# Side-chain swaps in a minibinder for a Planctomycetota regulator

The target, a lineage-specific thermal regulator protein from Planctomycetota: MSGFDADLWRGSLEMMVLSALADGPKYGYLIQARLKESSGEKLSLQAGTLYPILHRLEASKLVKARWDEGTGRRRKWYELTAAGRKQLTHQVREWHSFVECIRGVLGSAFEPGMNPA

The starting binder: MSPKEIVEELVDDLRDRLEKGEFGEEYRDDIKWMYKKATDALKKIKDPEIRRKLAEELIAVLEKIDPELAKALRAIFFGQ

Folding the sequences together gives this model.
Amino acid sequence: MSGFDADLWRGSLEMMVLSALADGPKYGYLIQARLKESSGEKLSLQAGTLYPILHRLEASKLVKARWDEGTGRRRKWYELTAAGRKQLTHQVREWHSFVECIRGVLGSAFEPGMNPA
Amino acid sequence: MSPKEIVEELVDDLRDRLEKGEFGEEYRDDIKWMYKKATDALKKIKDPEIRRKLAEELIAVLEKIDPELAKALRAIFFGQ
């Protein structure tokens, strides 16, 4: 329980941040808002968690940032790189495999030899 | 990522929140985190003119979001 839960949970946060960028570049605040909206208000990823993830993803070249000065004020946009898109696909497949593994274990618990309806 | 860029990003985030009205009690932790992070980054800026300009930008947005944080920041960087 301990090591696996902690490692998976951490990896899921990065996957969620990458997924929030899948449909286009966003400011950091918009990434936070997008995750809250797409989770049905269940995922409130705080700025203190989000920004360190974004900065690590930028350092790993999975996202890139640019400063947009078109309005006379600099804004930092985040955008998936090709490597970021590939990583997102990989992490989604890893997550799906994990869920199927757990479902397999729990499936035996859900299927107690009773006749399915 | 430079201290200057950290401050600029966080000031922008705060301005977006001010524009959307998303800075009340339910956002308090995010506002305080950004204040602390930006203040720490401001202290690392070597160019005093850049540091002063960005500190004033941060104060200006915080005055509308959380005047107590603006007052604290002014005391740190301007002795007021």
């Amino acid at each position: 329980m301990s090591g696996f839960d902690a490692d998976l949970w951490r990896g899921s946060l990065e996957m969620m941040v990458l997924s929030a960028l899948a449909d286009g570049p966003k400011y950091g605040y918009l990434i936070q808002a997008r995750l809250k909206e797409s989770s049905g208000e269940k995922l409130s990823l705080q700025a203190g968690t989000l920004y360190p993830i974004l900065h690590r993803l930028e350092a790993s070249k999975l996202v890139k940032a640019r400063w947009d000065e078109g309005t006379g004020r600099r804004r930092k946009w985040y955008e998936l790189t090709a490597a970021g898109r590939k990583q997102l696909t990989h992490q989604v497949r890893e997550w799906h495999s994990f869920v199927e593994c757990i479902r397999g274990v729990l499936g035996s618990a859900f299927e107690p030899g009773m006749n399915p309806a | 990522m430079s201290p200057k860029e950290i401050v600029e990003e966080l000031v922008d985030d705060l301005r977006d929140r001010l524009e959307k009205g998303e800075f009340g009690e339910e956002y308090r932790d995010d506002i305080k985190w950004m204040y602390k992070k930006a203040t720490d980054a401001l202290k690392k800026i070597k160019d005093p003119e850049i540091r002063r300009k960005l500190a004033e930008e941060l104060i200006a947005v915080l005055e509308k979001i959380d005047p107590e944080l603006a007052k604290a920041l002014r005391a740190i960087f301007f002795g007021q």

The target's site combines aromatic residues (Tyr29, Tyr51, Trp67, Tyr78), a basic stretch from Arg73 to Lys76, and a patch around Gln32, Ala47 and Gly48. The binder faces it with helices 1 and 2. Every structure and binding effect here is computed, not measured. Each trial alters the working design, the best binder so far, and is compared with it.

## Trial 1: Arg15 to Tyr

Q: What happens when a helix 1 arginine becomes aromatic?

A: The swap is predicted to improve binding greatly and is kept. Arg15 lay against target Arg73, positive beside positive. Tyrosine preserves the packing, probably without the repulsion.

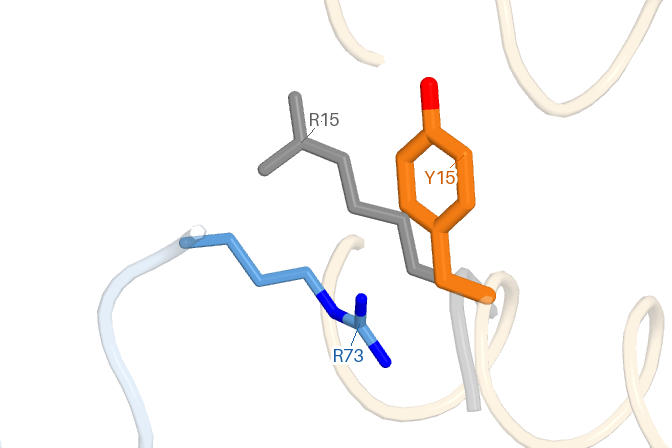
Arg15 to Tyr beside target Arg73, with the old side chain gray, the new one orange and the target blue. Throughout, dashed lines are the polar contacts of just the one model drawn; the text goes by what most predictions agree on, which may be fewer bonds.

## Trial 2: Arg17 to Tyr

Q: How does the same swap fare two residues along?

A: It ranks far lower. Tyrosine, like arginine, packs on target Tyr29 and hydrogen-bonds to Gln32. Binder Asp12 stops packing on target Arg75, but the contacts explain little of the drop.

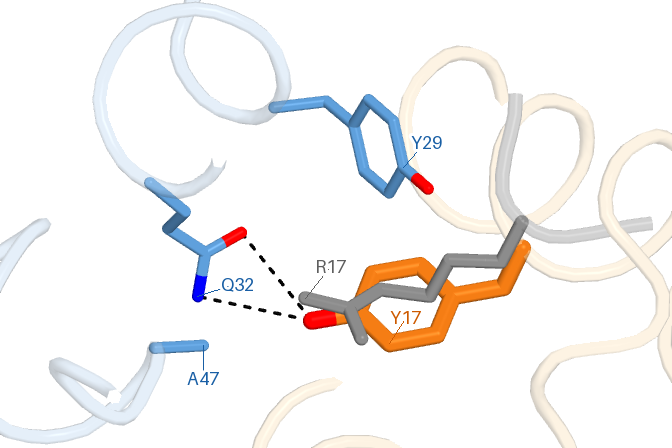
Arg17 to Tyr near target Tyr29, Gln32 and Ala47.

## Trial 3: Val11 to Ile

Q: Does an extra methylene in helix 1 matter?

A: It is predicted to impair binding. Neither side chain steadily touches the target, so the cause may lie within the binder.

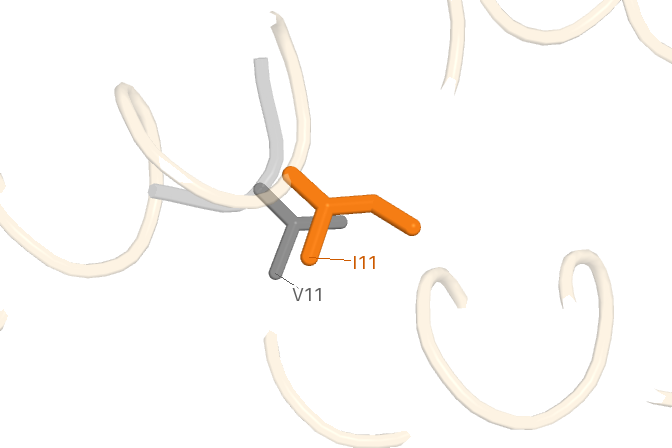
Val11 to Ile, with no target residue close enough to draw.

## Trial 4: Glu8 to Gln, Glu9 to Pro, Asp16 to Pro

Q: What follows when amide and prolines replace helix 1 acids?

A: The variant ranks far lower, with no reliable placement on the target. The acids had paired with target Arg73, Arg74 and Arg75 and hydrogen-bonded to His55 and Tyr78. Prolines may also disrupt the helix.

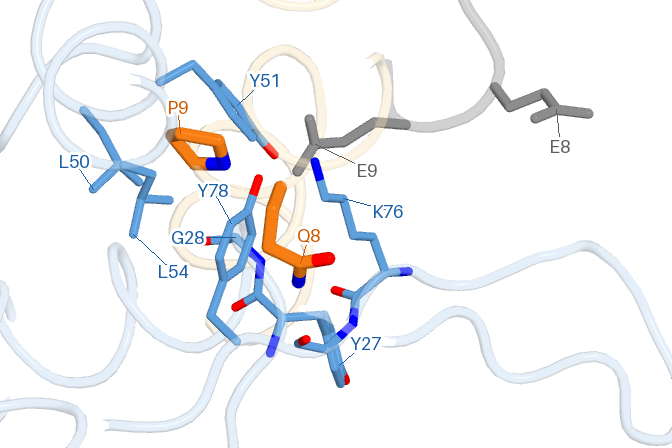
Glu9 to Pro and Glu8 to Gln, overlaid on the earlier pose near target Tyr51, Lys76 and Tyr78.

## Trial 5: Met1 to Ala, Asp12 to Ser, Glu19 to Tyr

Q: How do a shorter first residue and two new hydroxyls fare?

A: They are predicted to impair binding severely, leaving the pose uncertain. Met1 had rested on target His55 and Lys76, and both acids formed salt bridges with target Arg73. No single swap can be blamed.

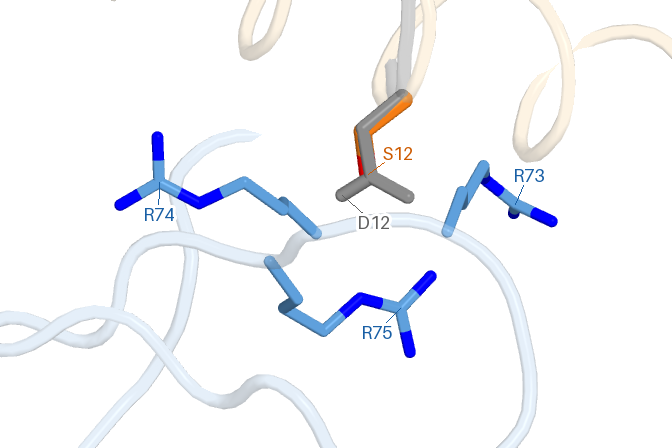
Asp12 to Ser, overlaid on the earlier pose near target Arg73, Arg74 and Arg75.

## Trial 6: Glu5 to Pro, Glu8 to Asp, Glu9 to Gly, Glu19 to Arg

Q: What if four helix 1 glutamates change together?

A: The design ranks far lower and docks unconvincingly. Glycine cannot reproduce Glu9's hydrogen bonds to target His55 and Tyr78, and Arg19 would offer target Arg73 a like charge. Proline and glycine may loosen the helix too.

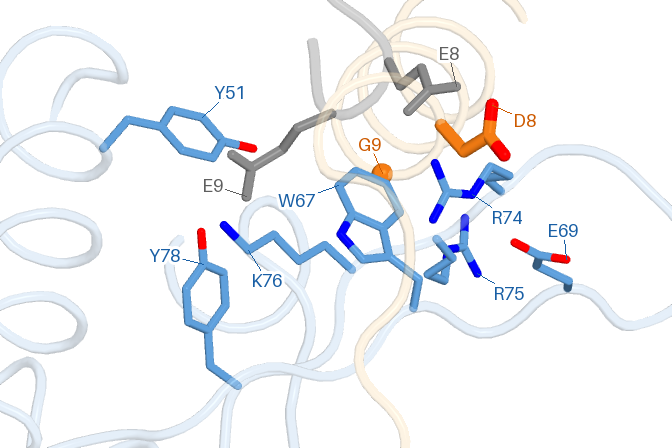
Glu9 to Gly and Glu8 to Asp, overlaid on the earlier pose near target Tyr51, Trp67, Arg74 and Tyr78.

## Trial 7: Asp12 to Leu, Glu19 to Asp, Asp30 to Ser

Q: And if acids change on both helices?

A: The swaps are predicted to impair binding sharply, and no dependable pose emerges. Leucine cannot form Asp12's salt bridges with target Arg73 and Arg75. Serine may be too short for Asp30's hydrogen bonds to target Gln32 and the Ala47 backbone.

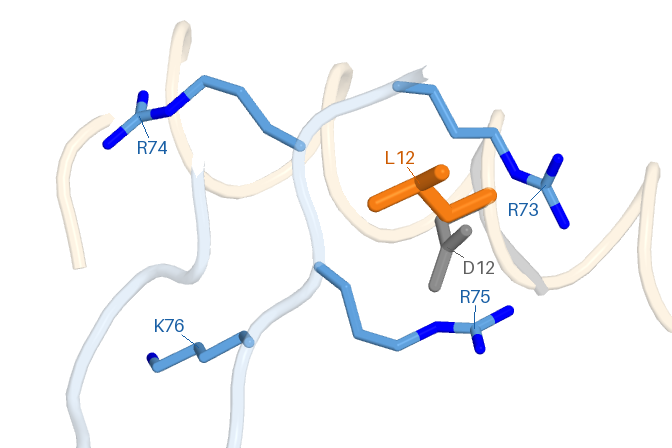
Asp12 to Leu, overlaid on the earlier pose near target Arg73 to Lys76.

## Trial 8: Met1 to Thr, Glu5 to Ile, Asp13 to Phe

Q: What does a greasier helix 1 with a polar start bring?

A: A far lower rank. Phe13 trades a hydrogen bond to target Tyr51 for broad packing that includes Tyr29, Gln32 and Ala47. Meanwhile, the binder loses Glu8's salt bridge to target Arg74 and Arg17's packing on target Tyr29. The ring may crowd its neighbours.

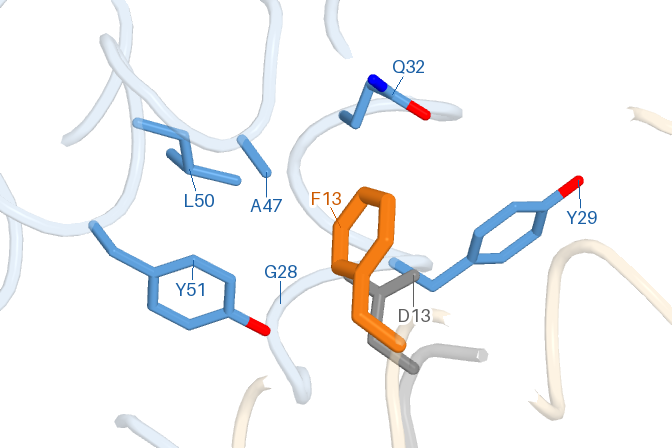
Asp13 to Phe among target Tyr29, Gln32, Ala47 and Tyr51.

## Trial 9: Val7 to Ala

Q: Does trimming this helix 1 valine register?

A: The rank is essentially unchanged, and the working design stays. Neither residue makes lasting contact with the target.

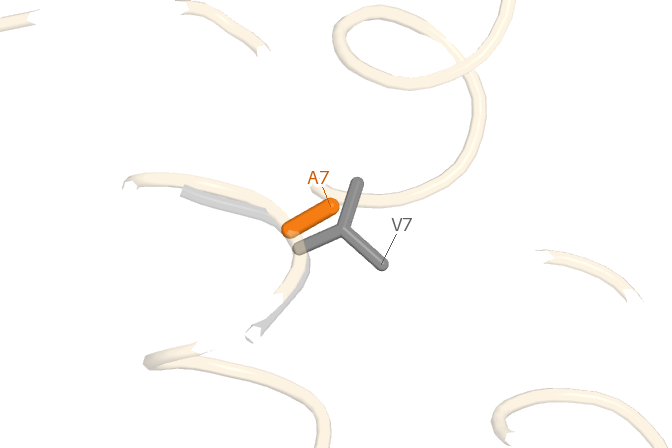
Val7 to Ala, with no target residue within drawing range.

## Trial 10: Glu5 to Lys, Glu19 to Lys, Glu22 to Asp, Glu26 to Asp

Q: What comes of reversing two charges and shortening two acids?

A: The set is predicted to impair binding heavily. Asp22, in the loop, still holds target Tyr29, but the other swaps lose packing on target Trp67 and salt bridges to Arg73 and Lys36. Added lysines probably suit this basic surface poorly.

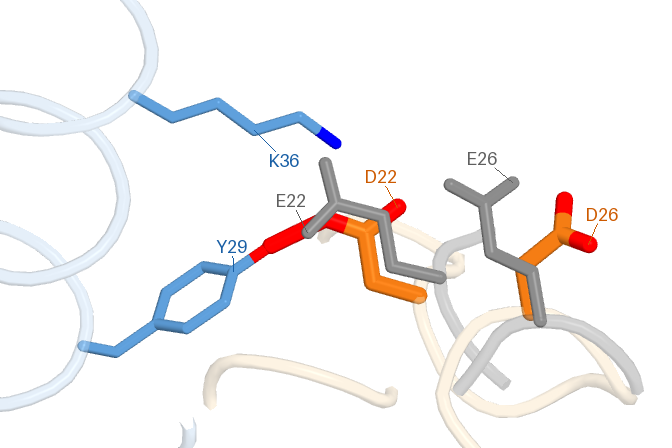
Glu22 to Asp and Glu26 to Asp near target Tyr29 and Lys36.

## Trial 11: Arg17 to Asn, Glu22 to His, Asp29 to His

Q: Can neutral polar residues stand in for these charges?

A: This version ranks far lower. His22 keeps a hydrogen bond to target Tyr29, and His29 gains one to target Gln46. Shorter Asn17, however, only grazes target Tyr29 and loses Gln32, a possible cause.

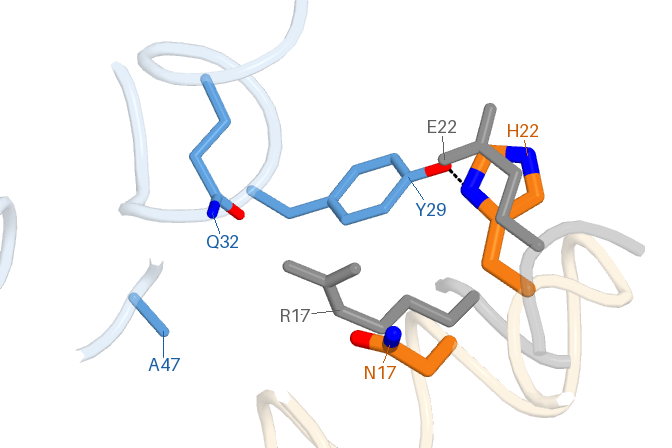
Arg17 to Asn and Glu22 to His near target Tyr29, Gln32 and Ala47.

## Trial 12: Leu10 to Met, Asp12 to Ser, Tyr15 to Phe, Trp33 to Tyr

Q: How do three swaps in helix 1 and one in helix 2 combine?

A: They are predicted to improve binding, and all carry forward. Ser12 exchanges salt bridges for a hydrogen bond to the target's Arg74 backbone. Met10 stays on target Tyr51 and Phe15 on Arg73, while Tyr33 covers target Ala47, Gly48 and Tyr51 but releases Pro52. The credit cannot be divided, though Ser12, also present in trial 5, is evidently tolerable here.

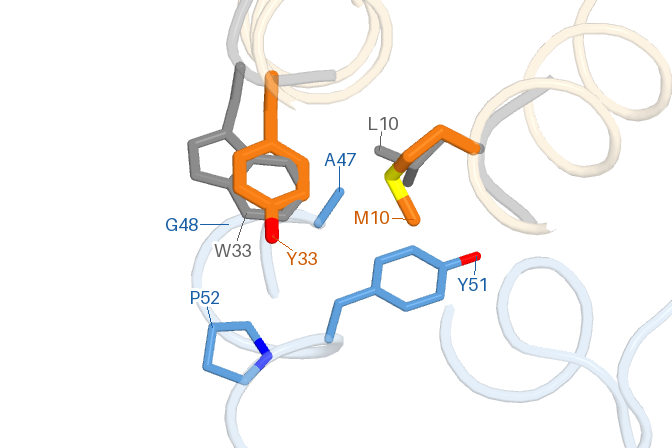
Trp33 to Tyr and Leu10 to Met near target Ala47, Gly48, Tyr51 and Pro52.

## Trial 13: Ser12 to Gln, Asp13 to Ile, Asp16 to Phe

Q: What does more bulk in mid-helix 1 do?

A: The variant ranks far lower. All three still pack against the target, but the hydrogen bonds to its Arg74 backbone and Tyr51 disappear, as do Asp16's salt bridges to its Arg73 and Arg75. Packing seems a poor substitute.

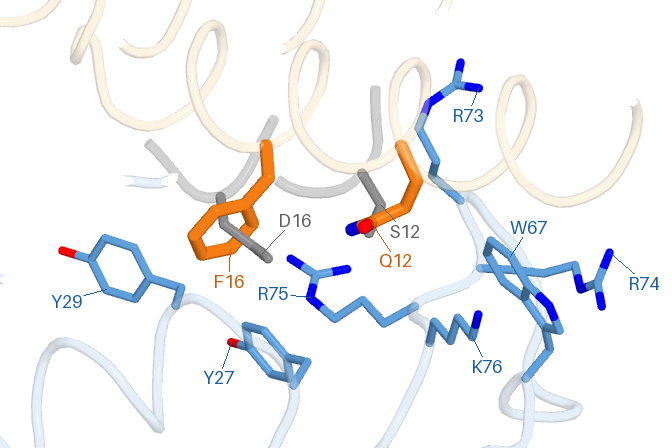
Asp16 to Phe and Ser12 to Gln near target Tyr27, Tyr29, Trp67 and Arg75.

## Trial 14: Met1 to Gln, Asp13 to His, Asp30 to His, Tyr33 to Phe

Q: Where do histidines for aspartates lead, alongside two other swaps?

A: They are predicted to impair binding greatly, with the binder's position left in doubt. Asp13 had hydrogen-bonded to target Tyr51, and Asp30 to target Gln32 and Ala47. The larger rings may not fit, though neither is tested alone.

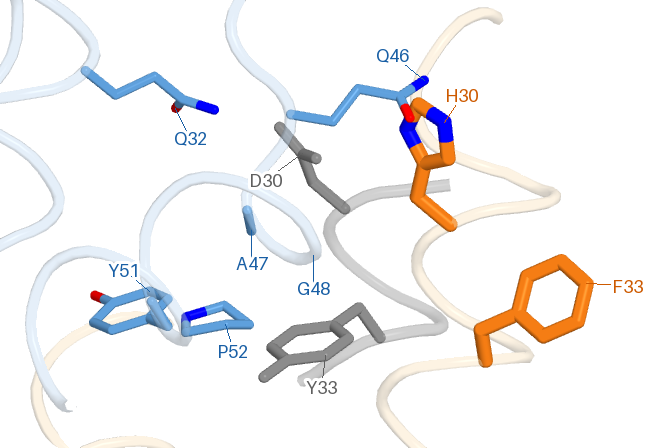
Tyr33 to Phe and Asp30 to His, overlaid on the earlier pose near target Gln32, Ala47 and Tyr51.

## Trial 15: Asp13 to Ala, Phe15 to Leu, Leu73 to Val

Q: What about smaller side chains in helices 1 and 4?

A: This variant ranks higher and becomes the working design. Ala13 gives up the hydrogen bond to target Tyr51, Leu15 still packs on target Arg73, and binder Val73 has no steady target contact. Glu9 gains a salt bridge to target Lys76, while Glu8 loses its own to Arg74. Ser12 shifts its hydrogen bonding to target Arg73. The helix may settle better, but no swap is isolated.

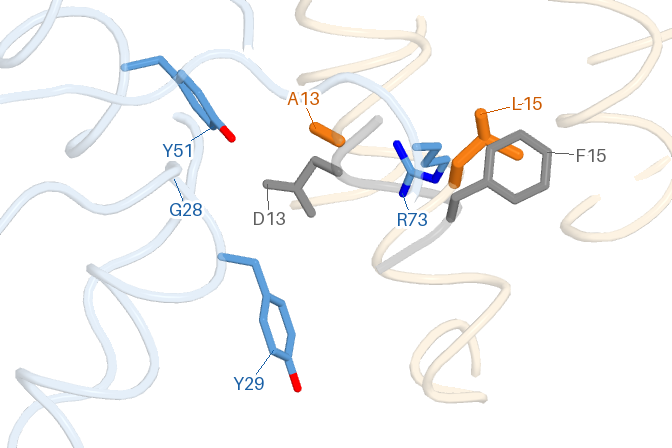
Asp13 to Ala and Phe15 to Leu near target Tyr29, Tyr51 and Arg73.

## Trial 16: Glu5 to Ala

Q: What happens without this acid early in helix 1?

A: Predicted binding holds about level, and the swap is not adopted. By now Glu5 only brushes target Trp67, so alanine has little to lose.

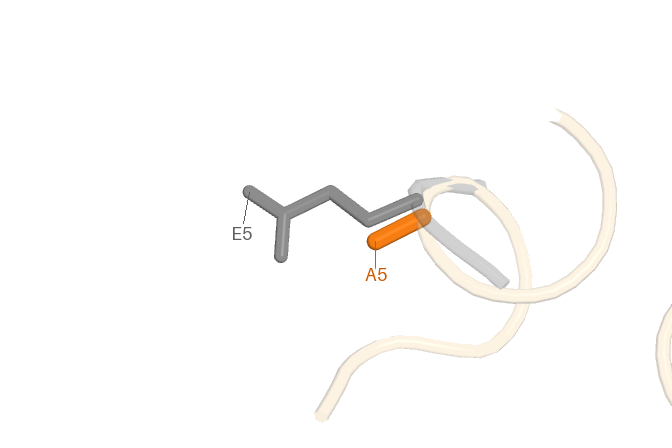
Glu5 to Ala, with no target residue near enough to show.

## Trial 17: Glu9 to Lys, Leu15 to Ile, Glu19 to Asp, Lys20 to Arg

Q: How does one charge reversal fare among conservative swaps?

A: The design ranks far lower and lacks a trustworthy pose. Lys9 would face target Lys76, formerly Glu9's salt-bridge partner, making repulsion a likely contributor. Asp19 may also fall short of target Arg73 and Arg75.

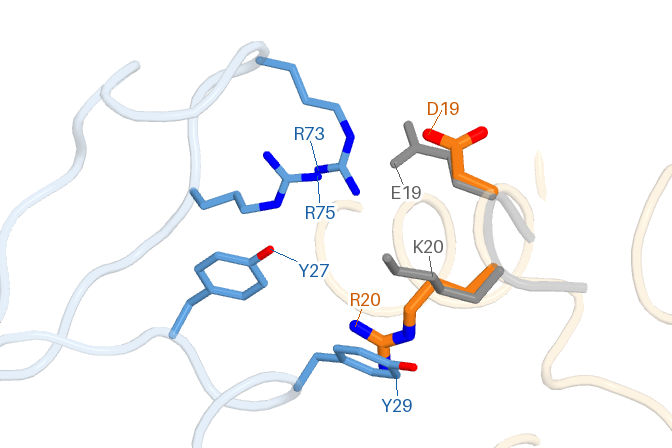
Glu19 to Asp and Lys20 to Arg, overlaid on the earlier pose near target Tyr29, Arg73 and Arg75.

## Trial 18: Tyr33 to Val

Q: What if this helix 2 ring becomes a small branched group?

A: The swap is predicted to impair binding. Valine still meets target Ala47 and Gly48 but misses Tyr51, which suggests that reach matters. Binder Asp29 also loses its hydrogen bond to target Gln46.

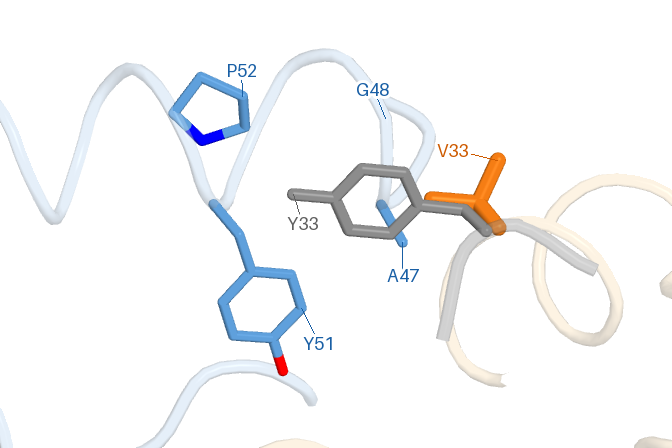
Tyr33 to Val near target Ala47, Gly48, Tyr51 and Pro52.

## Trial 19: Ser12 to Gln, Glu19 to Ser, Lys20 to Leu, Asp29 to Glu

Q: How do these changes of length and charge add up?

A: They rank lower. Gln12 keeps hydrogen bonding to target Arg73, and Leu20 stays on target Tyr29. But Ser19 forfeits salt bridges to target Arg73 and Arg75, and Glu29 loses the hydrogen bond to target Gln46. Either loss could contribute.

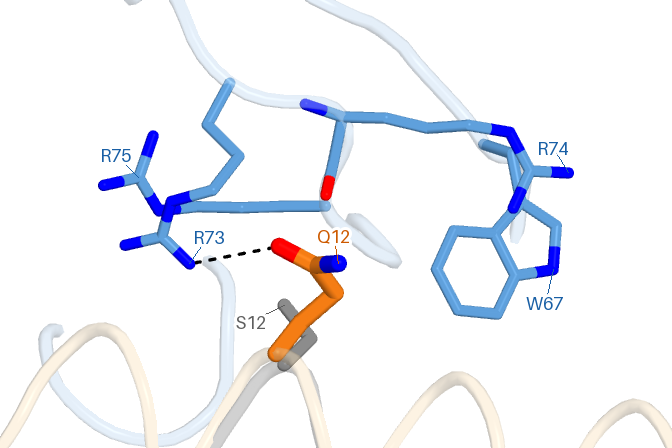
Ser12 to Gln near target Trp67, Arg73, Arg74 and Arg75.

## The resulting design

The best design comes from trial 15: MSPKEIVEEMVSALLDRLEKGEFGEEYRDDIKYMYKKATDALKKIKDPEIRRKLAEELIAVLEKIDPELAKAVRAIFFGQ

It ranks far higher than the start, with a confidently predicted interface, and carries Met10, Ser12, Ala13, Leu15, Tyr33 and Val73.

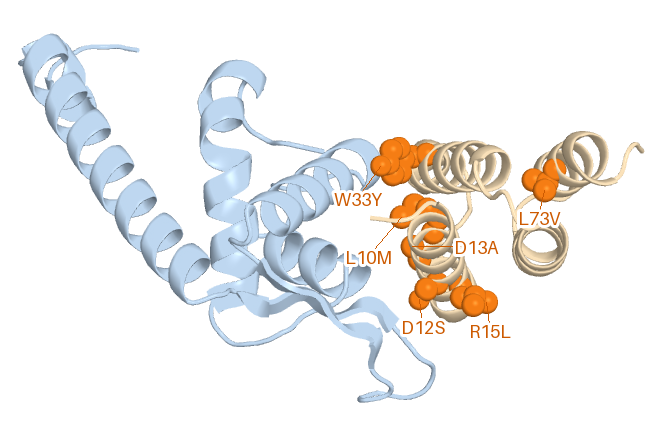
The final complex, target pale blue and binder pale orange, with side chains that differ from the start as orange spheres.

## What this target wants

The predictions favor acids facing the target's basic stretch. Binder Glu9 engages target Lys76, His55 and Tyr78, while Asp16 and Glu19 pair with target Arg73 and Arg75. On helix 2, Asp30 hydrogen-bonds to target Gln32 and the Ala47 backbone. Every variant replacing one of these acids ranks lower, though always alongside other swaps.

Single swaps give firmer guidance. Binder position 15 favors an uncharged side chain over arginine against target Arg73, with tyrosine, phenylalanine and leucine all appearing in improved designs. Position 17 favors arginine, reaching target Tyr29 and Gln32, and position 33 favors a ring long enough to meet target Tyr51.

Grouped swaps suggest keeping binder positions 12 and 13 small. They also argue against prolines in helix 1, positive charges at positions 9 and 19, and bulk that adds packing at the expense of salt bridges.